# Side-chain swaps in a minibinder against an ArsR-type HTH protein

The target was an HTH arsR-type domain-containing protein from Candidatus Uhrbacteria, possibly a single domain of it.

Target sequence: MLTEKELRENRKLFNGNDAHIVSMFKALNEINRYRILCILTKNPNLSVGDIAEILNISLSLASQHIKVLTQCRLLQKVRAGKKVMSQLEQDNPFVQAIVQVIQHAQKMT

Starting binder sequence: SNSPETVRAARELLRESERALRRLERELEERRRRGIDDDETREIEETIRGARFFIKALRDYLRSAEAAS

A model of the two together, with the target as the first chain:
């Protein structure tokens, strides 16, 4: 019989990983969000305005995409003076793997 | 970089992604068998497309990283 701790650990592995993975599938199935990740692998810190300008999309749309990527824990917000910057969560080894996958795909282009 | 830690994380991510994809495919098959074609079914279809793209990219990376070691 599993202990309460072991039951919690099994639930976390099953539910947390599946939900995170499904949200990443949804996030990556949108071209602007994929392009944001591509840009950030090459330019480690960008504001919402920088991203909107590079992608030629509205500030509002860029903000919505960044919010989705932050909720998926692919991006984090960092304050630089009065500006808020977006950067990849590179301390996370799963985010590092995603960065390497993206960079590998870019070399194939 | 291609650190052992990054490659291990990519392999685990691939295993989890393949498992999640199989669940999504099973759910889609069940909905189609029951004749369900609603917004949720279309969302599952879109998610499966994203999953296949991501899994392909993971496999390509791992093939390259493992060949170089």
């Amino acid at each position: 019989m599993l202990t309460e701790k072991e039951l919690r650990e099994n639930r976390k592995l099953f539910n947390g990983n599946d939900a995170h993975i499904v949200s990443m599938f949804k996030a990556l199935n949108e071209i602007n969000r994929y392009r944001i990740l591509c840009i950030l692998t090459k330019n480690p810190n960008l504001s919402v305005g920088d991203i909107a300008e590079i992608l030629n999309i509205s500030l509002s749309l860029a903000s919505q995409h960044i919010k989705v990527l932050t909720q998926c824990r692919l991006l984090q917000k960092v304050r630089a003076g009065k500006k808020v910057m977006s950067q990849l969560e590179q301390d996370n080894p799963f985010v590092q793997a995603i960065v390497q996958v993206i960079q590998h795909a870019q070399k194939m282009t | 970089s291609n650190s052992p830690e990054t490659v291990r994380a990519a392999r685990e991510l691939l295993r989890e992604s393949e498992r999640a994809l199989r669940r999504l495919e099973r759910e889609l098959e069940e909905r189609r068998r029951r004749g369900i074609d609603d917004d949720e079914t279309r969302e599952i279809e879109e998610t499966i497309r994203g999953a296949r793209f991501f899994i392909k990219a993971l496999r390509d990376y791992l093939r390259s990283a493992e060949a170089a070691s």

Every structure and binding outcome below came from a computed prediction of the interface, and none was measured.

## The helix faces near target Ala97 and Phe25

Under the first mutant, Ala10Val with Ser64Phe, interaction with the target was predicted to be disfavoured. Both binder positions had only grazed the target. Val10, on helix 1, now packed against target Ala97 and Val101, and Phe64, on helix 2, against target His104, but binder Ala9 lost target Pro93. The added bulk may have disturbed the neighbouring fit. The starting design remained the incumbent.

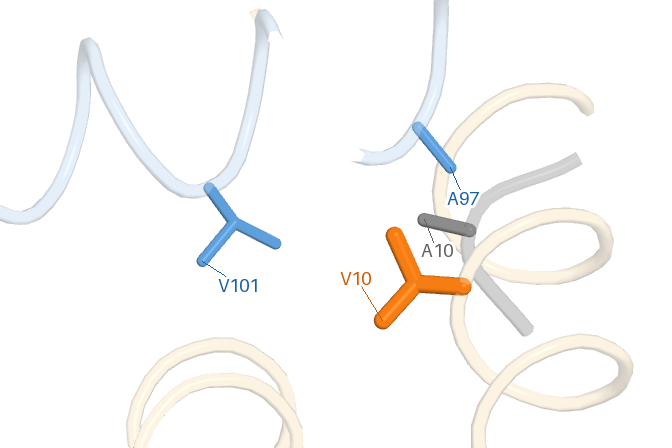
Ala10Val beside target Ala97 and Val101, with the old side chain gray, the new one orange and target residues blue. Here and below, any dashes link polar atoms that lie close in one sampled model; the discussion ignores those that don't recur across predictions.

With Thr6Ile and Ala51Gly, the complex seemed more tightly bound in the model. Ile6 kept threonine's contacts with target Ala97 and Gln100 and added Gln96, plausibly because its larger nonpolar surface covered more of that helix. On helix 2, Gly51 only brushed target Phe25, against which alanine had packed. Binder Ala20 and Arg23 also gained packing on target Asp18. Neither swap could be credited alone, and both entered the incumbent.

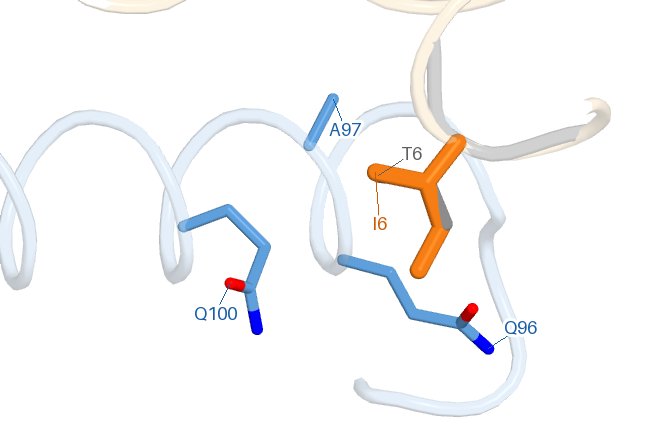
Thr6Ile with target Gln96, Ala97 and Gln100, the old binder laid onto the new pose.

Given Glu12Gln and Ala20Glu, both on helix 1, the mutant was expected to surpass the incumbent in binding. Gln12 held on to target Phe94 and added Ile21. Ala20 had lain against target Asp18, Ile21 and Phe25; in a shifted pose, Glu20 lay against Val22 and Phe25 and formed a salt bridge with Lys26. That bridge may have helped offset the loss of another, between binder Arg23 and target Asp18. The shift also left like charges close together: binder Arg23 by target Lys26, and binder Glu16 by target Asp18. Both swaps were carried forward.

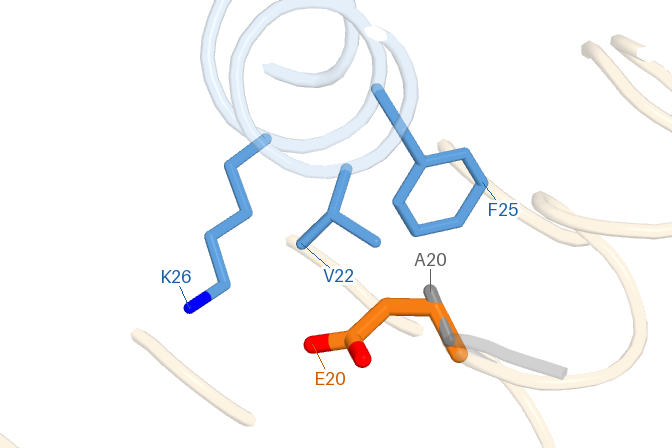
Ala20Glu with target Val22, Phe25 and Lys26, the old binder laid onto the new pose.

## The hydrophobic centre and its flanks

Under Leu13Trp with Phe54Ile, interaction was predicted to be strongly disfavoured. Leu13 had rested on target Ile98, whereas tryptophan spread across Phe25, Leu28, Ile98 and Val101. Binder position 54 gave up target Leu28 and Val101 and met Tyr34 instead. The indole had apparently taken over space that suited the phenyl ring of Phe54, and the pair was discarded.

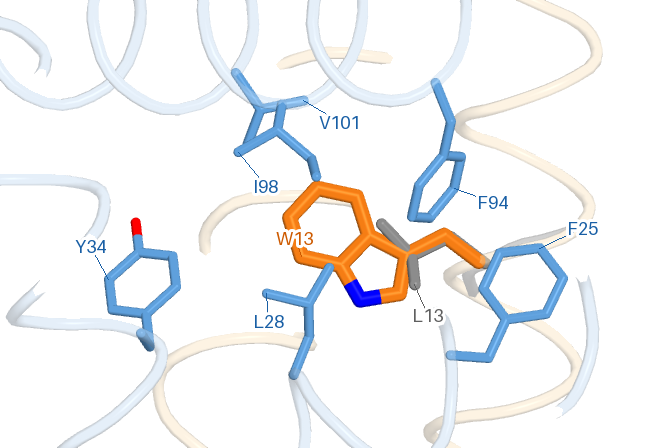
Leu13Trp among target Phe25, Leu28, Tyr34, Phe94, Ile98 and Val101, the old binder laid onto the new pose.

With Glu16Leu and Tyr61Trp, the modelled complex seemed more tightly bound. Leu16 packed on target Asp18 and Ile21 as glutamate had, but without placing a negative charge beside the aspartate. On helix 2, Trp61 met the same target residues as tyrosine, Gln100, Val101 and His104, with a broader ring. Binder Phe54 gained target Phe25, and binder Glu46 hydrogen-bonded to the backbone of target Ile31. Charge relief and a larger aromatic surface were both plausible contributors, and both swaps joined the incumbent.

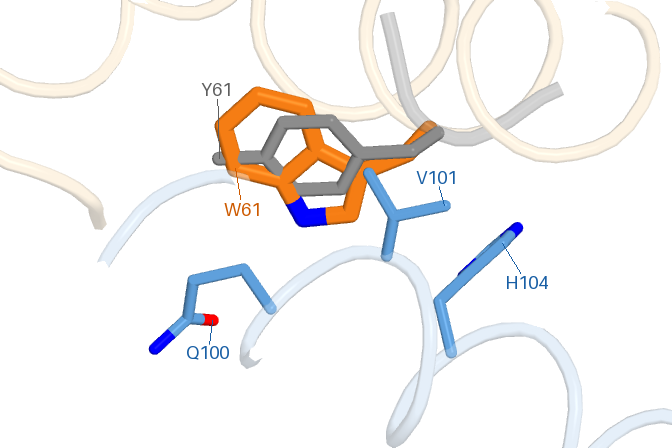
Tyr61Trp against target Gln100, Val101 and His104.

Given Glu20Pro and Phe54Met, the mutant was expected to fall short of the incumbent in binding. The pose shifted, and Pro20 lay on target Asp18 and Ile21 with no salt bridge to Lys26. Proline also tends to disrupt a helix. Met54 retained target Phe25 and Leu28 but lost Ile98 and Val101, suggesting that a flexible chain spanned this patch less well than a ring. Neither swap was kept.

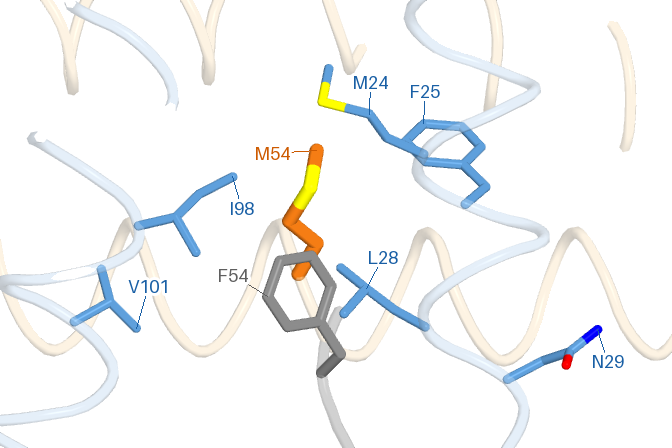
Phe54Met with target Met24, Phe25, Leu28, Asn29, Ile98 and Val101.

Under Leu13Trp with Trp61Tyr, interaction was predicted to be heavily disfavoured. Trp13 reached beyond target Ile98 to Ile21, Met24, Leu28 and Phe94, while binder Gln12 lost Phe94. Tyr61 kept the same partners as tryptophan. This time Phe54 was intact, which strengthened the suspicion that an indole at position 13 was too large, although the return to tyrosine may have cost something too. The incumbent stood.

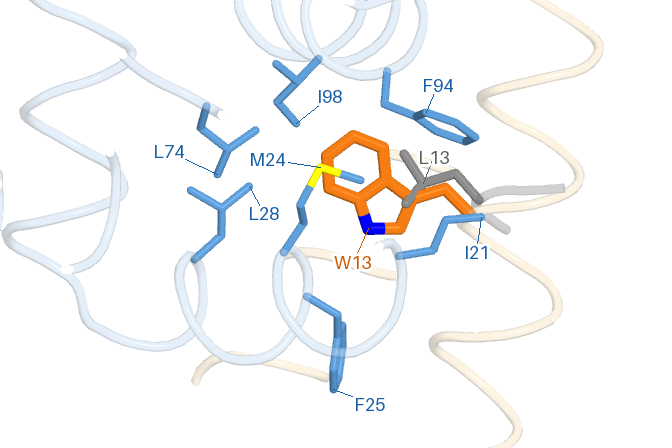
Leu13Trp among target Ile21, Met24, Phe25, Leu28, Leu74, Phe94 and Ile98.

## The surface around target Phe25 and Lys26

With Glu20Arg and Leu58Ala, the complex seemed much more loosely bound in the prediction. Arg20 retained only target Val22, losing Phe25 and the salt bridge to Lys26, as might be expected of a positive residue facing lysine. Ala58, on helix 2, still met target Val101 but offered less nonpolar surface than leucine. Either change could have contributed, and both were dropped.

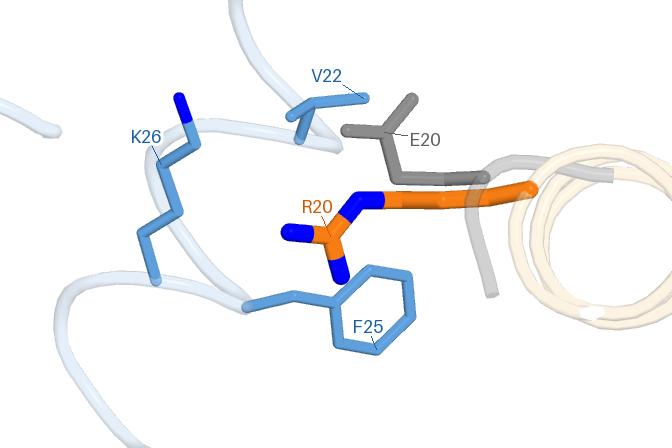
Glu20Arg near target Val22, Phe25 and Lys26.

Given Arg23Trp and Gly51Asn, the mutant was expected to fall far short of the incumbent in binding. Arg23 had sat near the like charge of target Lys26, and Gly51 had skimmed target Phe25 and Asn29. The mutant could not be placed reliably on the target, so its contacts offered no explanation. Crowding at position 51 was one possibility. It was not retained.

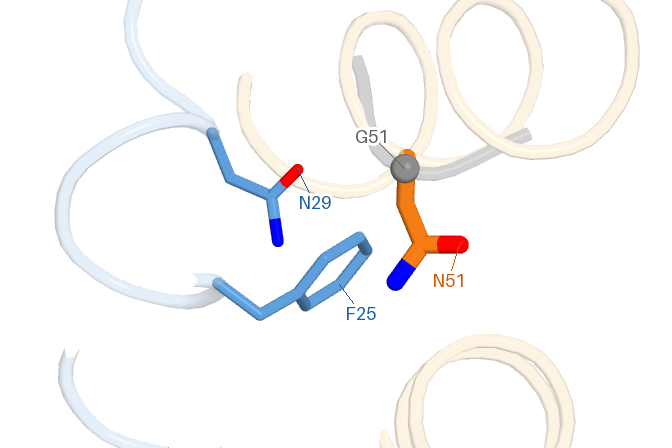
Gly51Asn beside target Phe25 and Asn29.

Under Gly51Val with Phe54Met, interaction was predicted to be strongly disfavoured. Val51 found no consistent partner, and Met54 kept only target Phe25 of the patch that phenylalanine had covered. Across the binder, Glu20 lost its packing on target Val22 and Lys26. A branched side chain at position 51 may have held helix 2 away from the target, compounding the loss of the ring. The incumbent was unchanged.

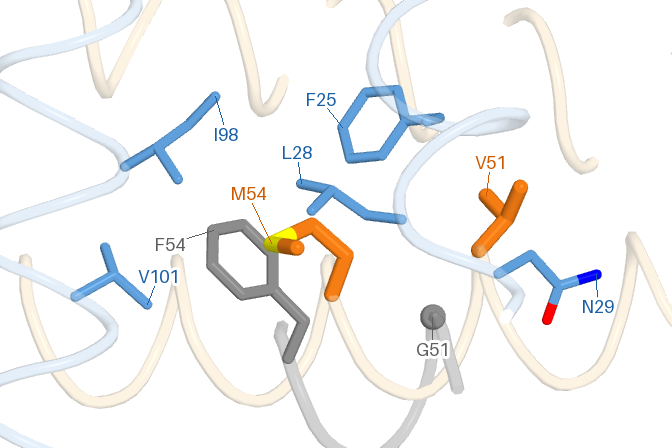
Phe54Met and Gly51Val with target Phe25, Leu28, Asn29, Ile98 and Val101.

## The rim and adjoining helix positions

With Asn2Pro and Ala57Leu, the modelled complex seemed about as tightly bound. Position 2, in the binder's N-terminal loop, merely brushed target Gln100 either way. Leu57 turned a marginal contact with target Ala105 into packing, but binder Phe54 lost target Phe25 and binder Glu46 lost its hydrogen bond. Gains and losses may have cancelled, and neither swap was adopted.

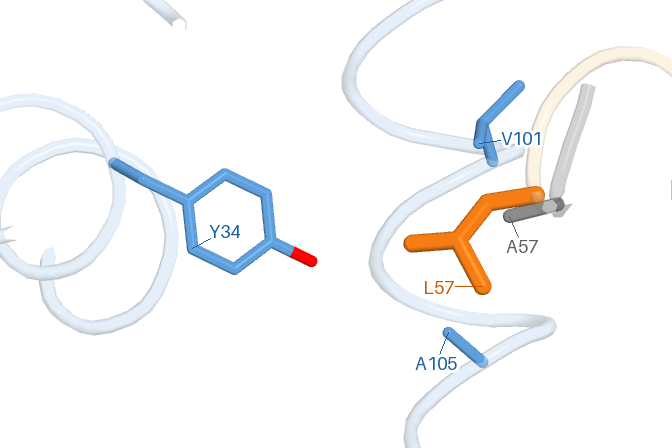
Ala57Leu near target Tyr34, Val101 and Ala105.

Given Leu16Glu and Ala57Lys, the mutant was expected to bind less well than the incumbent. Glu16 kept leucine's packing partners but restored the negative charge beside target Asp18. Lys57 reached target Ala105, and binder Phe54 again lost target Phe25. Since leucine at 57 had made similar contacts without a clear penalty, repulsion at 16 was a likely cause, though the lysine's charge could not be excluded. The incumbent was retained.

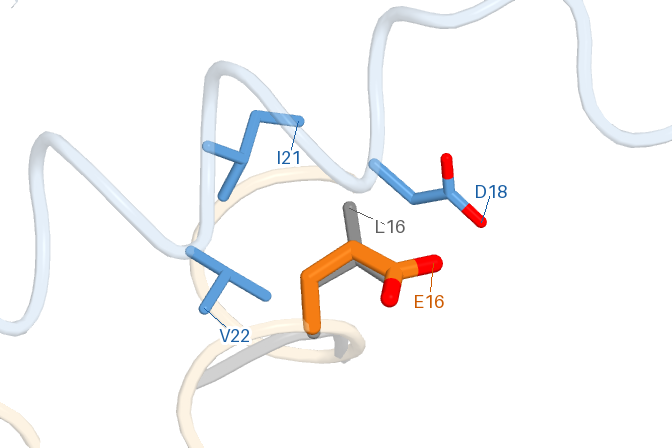
Leu16Glu beside target Asp18, Ile21 and Val22.

Under Glu5Trp with Ile55Tyr, interaction was predicted to be severely disfavoured. Glu5, early in helix 1, had rested on target Pro93, and Ile55, on helix 2, on target Phe25. No dependable pose emerged with the two large aromatics, so the cause could not be located, and the mutant was set aside.

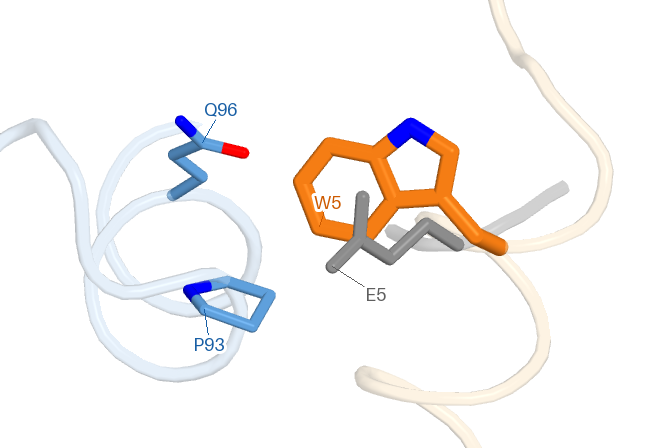
Glu5Trp near target Pro93 and Gln96, the mutant laid onto the earlier design's pose.

With Asn2Pro and Ile55Val, the complex seemed roughly as tightly bound in the model. Pro2 again only grazed target Gln100. The shorter Val55 largely withdrew from target Phe25, and binder Glu46 lost its contacts with target Glu30 and Ile31. Those contacts therefore appeared dispensable, but the swaps brought no clear advantage and were not kept.

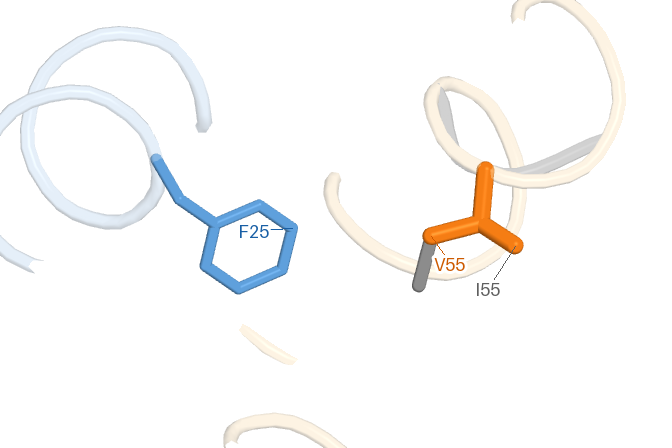
Ile55Val beside target Phe25.

Given Arg19Glu and Gly50Arg, the mutant was expected to roughly equal the incumbent in binding. On helix 1, Glu19 lost arginine's packing on target Phe14. On helix 2, Gly50 had only skimmed target Asn29, whereas Arg50 lay along Asn29, Glu30 and Ile31. Binder Phe54 also lost target Ile98. Contact seemed to have been traded between sites, and the incumbent stayed.

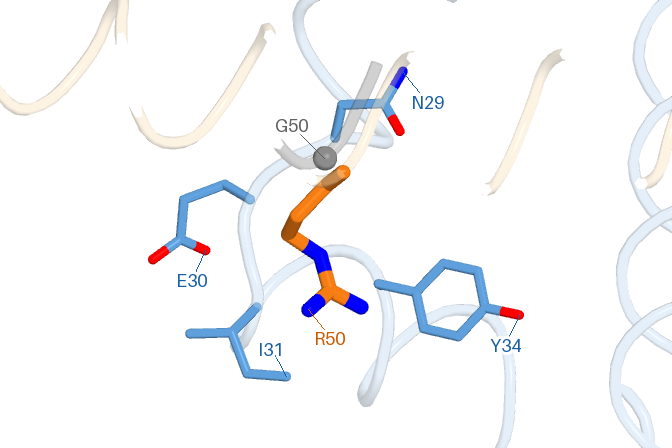
Gly50Arg with target Asn29, Glu30, Ile31 and Tyr34.

## Helix 1 opposite target Ala97

Under Ala10Leu with Leu21Met, interaction was predicted to be strongly disfavoured. Ala10 had made only glancing contact with target Ala97, as had Leu21 with target Phe25. The mutant's placement was too uncertain to interpret. As with valine earlier, extra bulk at position 10 may have interfered, but the methionine could also have been responsible. Both were discarded.

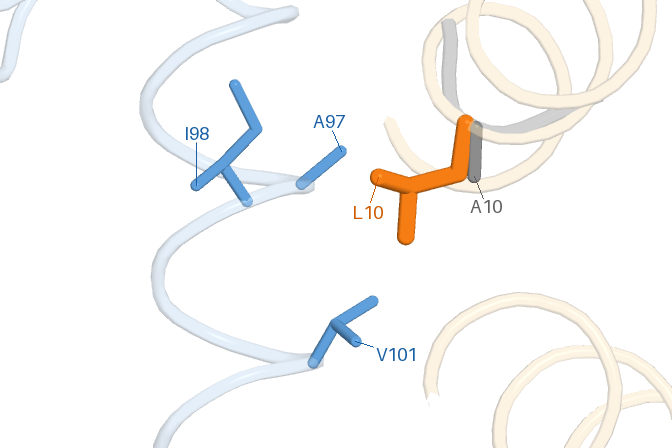
Ala10Leu near target Ala97, Ile98 and Val101, the mutant laid onto the earlier design's pose.

With Ala10Arg and Gln12Lys, the predicted complex seemed far more loosely bound. Arg10 hydrogen-bonded to target Gln100, while Lys12 left target Ile21 and Phe94 for Phe14. In the shifted pose, binder Ile6 lost target Gln96 and Ala97, binder Ala9 lost target Pro93, and binder Glu20 approached the like charge of target Asp18. The new hydrogen bond apparently could not make up for unseating the start of helix 1, and the swaps were not kept.

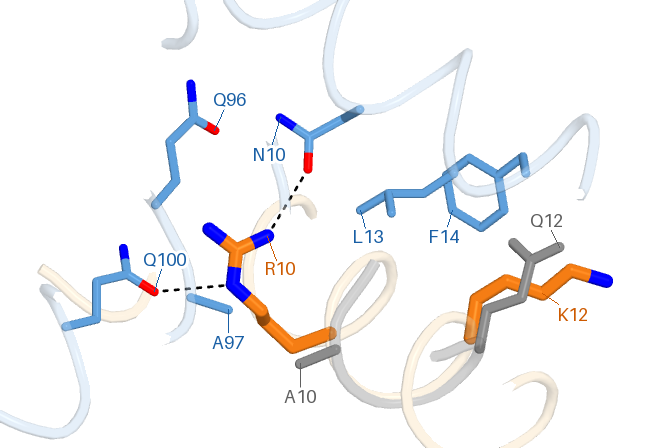
Gln12Lys and Ala10Arg with target Asn10, Leu13, Phe14, Gln96, Ala97 and Gln100, the old binder laid onto the new pose.

## The resulting interface

The best design carried Thr6Ile, Glu12Gln, Glu16Leu, Ala20Glu, Ala51Gly and Tyr61Trp. It was predicted to bind far better than the starting design, with a confidently modelled interface.

Final binder sequence: SNSPEIVRAARQLLRLSERELRRLERELEERRRRGIDDDETREIEETIRGGRFFIKALRDWLRSAEAAS

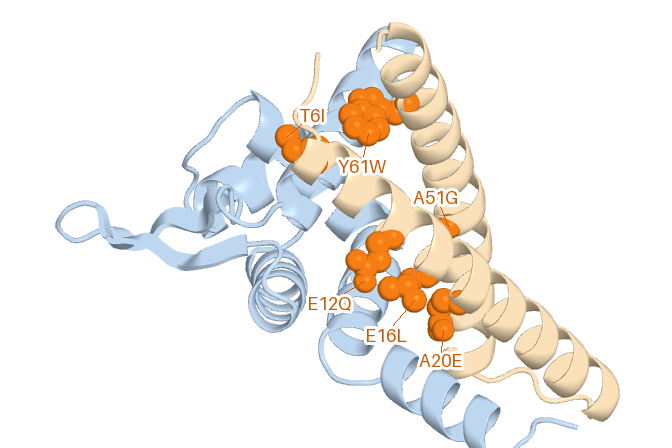
The whole final complex, with the target pale blue, the binder pale orange and side chains that differ from the start as orange spheres.

Because swaps came in pairs, preferences at single positions remained inferences. The predictions favoured a closely fitted hydrophobic centre, with binder Phe54 spanning target Phe25, Leu28, Ile98 and Val101, and leucines at 13 and 58 alongside. Toward the ends, they favoured nonpolar Ile6 on target Gln96 and Ala97, and a broad aromatic, Trp61, on target Gln100, Val101 and His104. Along helix 1, they favoured neutral Gln12 on target Ile21 and Phe94, uncharged Leu16 beside target Asp18, and acidic Glu20 paired with target Lys26. Binder positions 10 and 51 did best kept small, as alanine and glycine, while 2, 19, 50 and 57 tolerated some change.

The predictions argued against tryptophan at binder position 13, aliphatic replacements for Phe54, larger side chains at 10 or 51, an acid at 16, and proline or arginine at 20. Additional contacts did not reliably improve predicted binding, particularly when they displaced existing packing.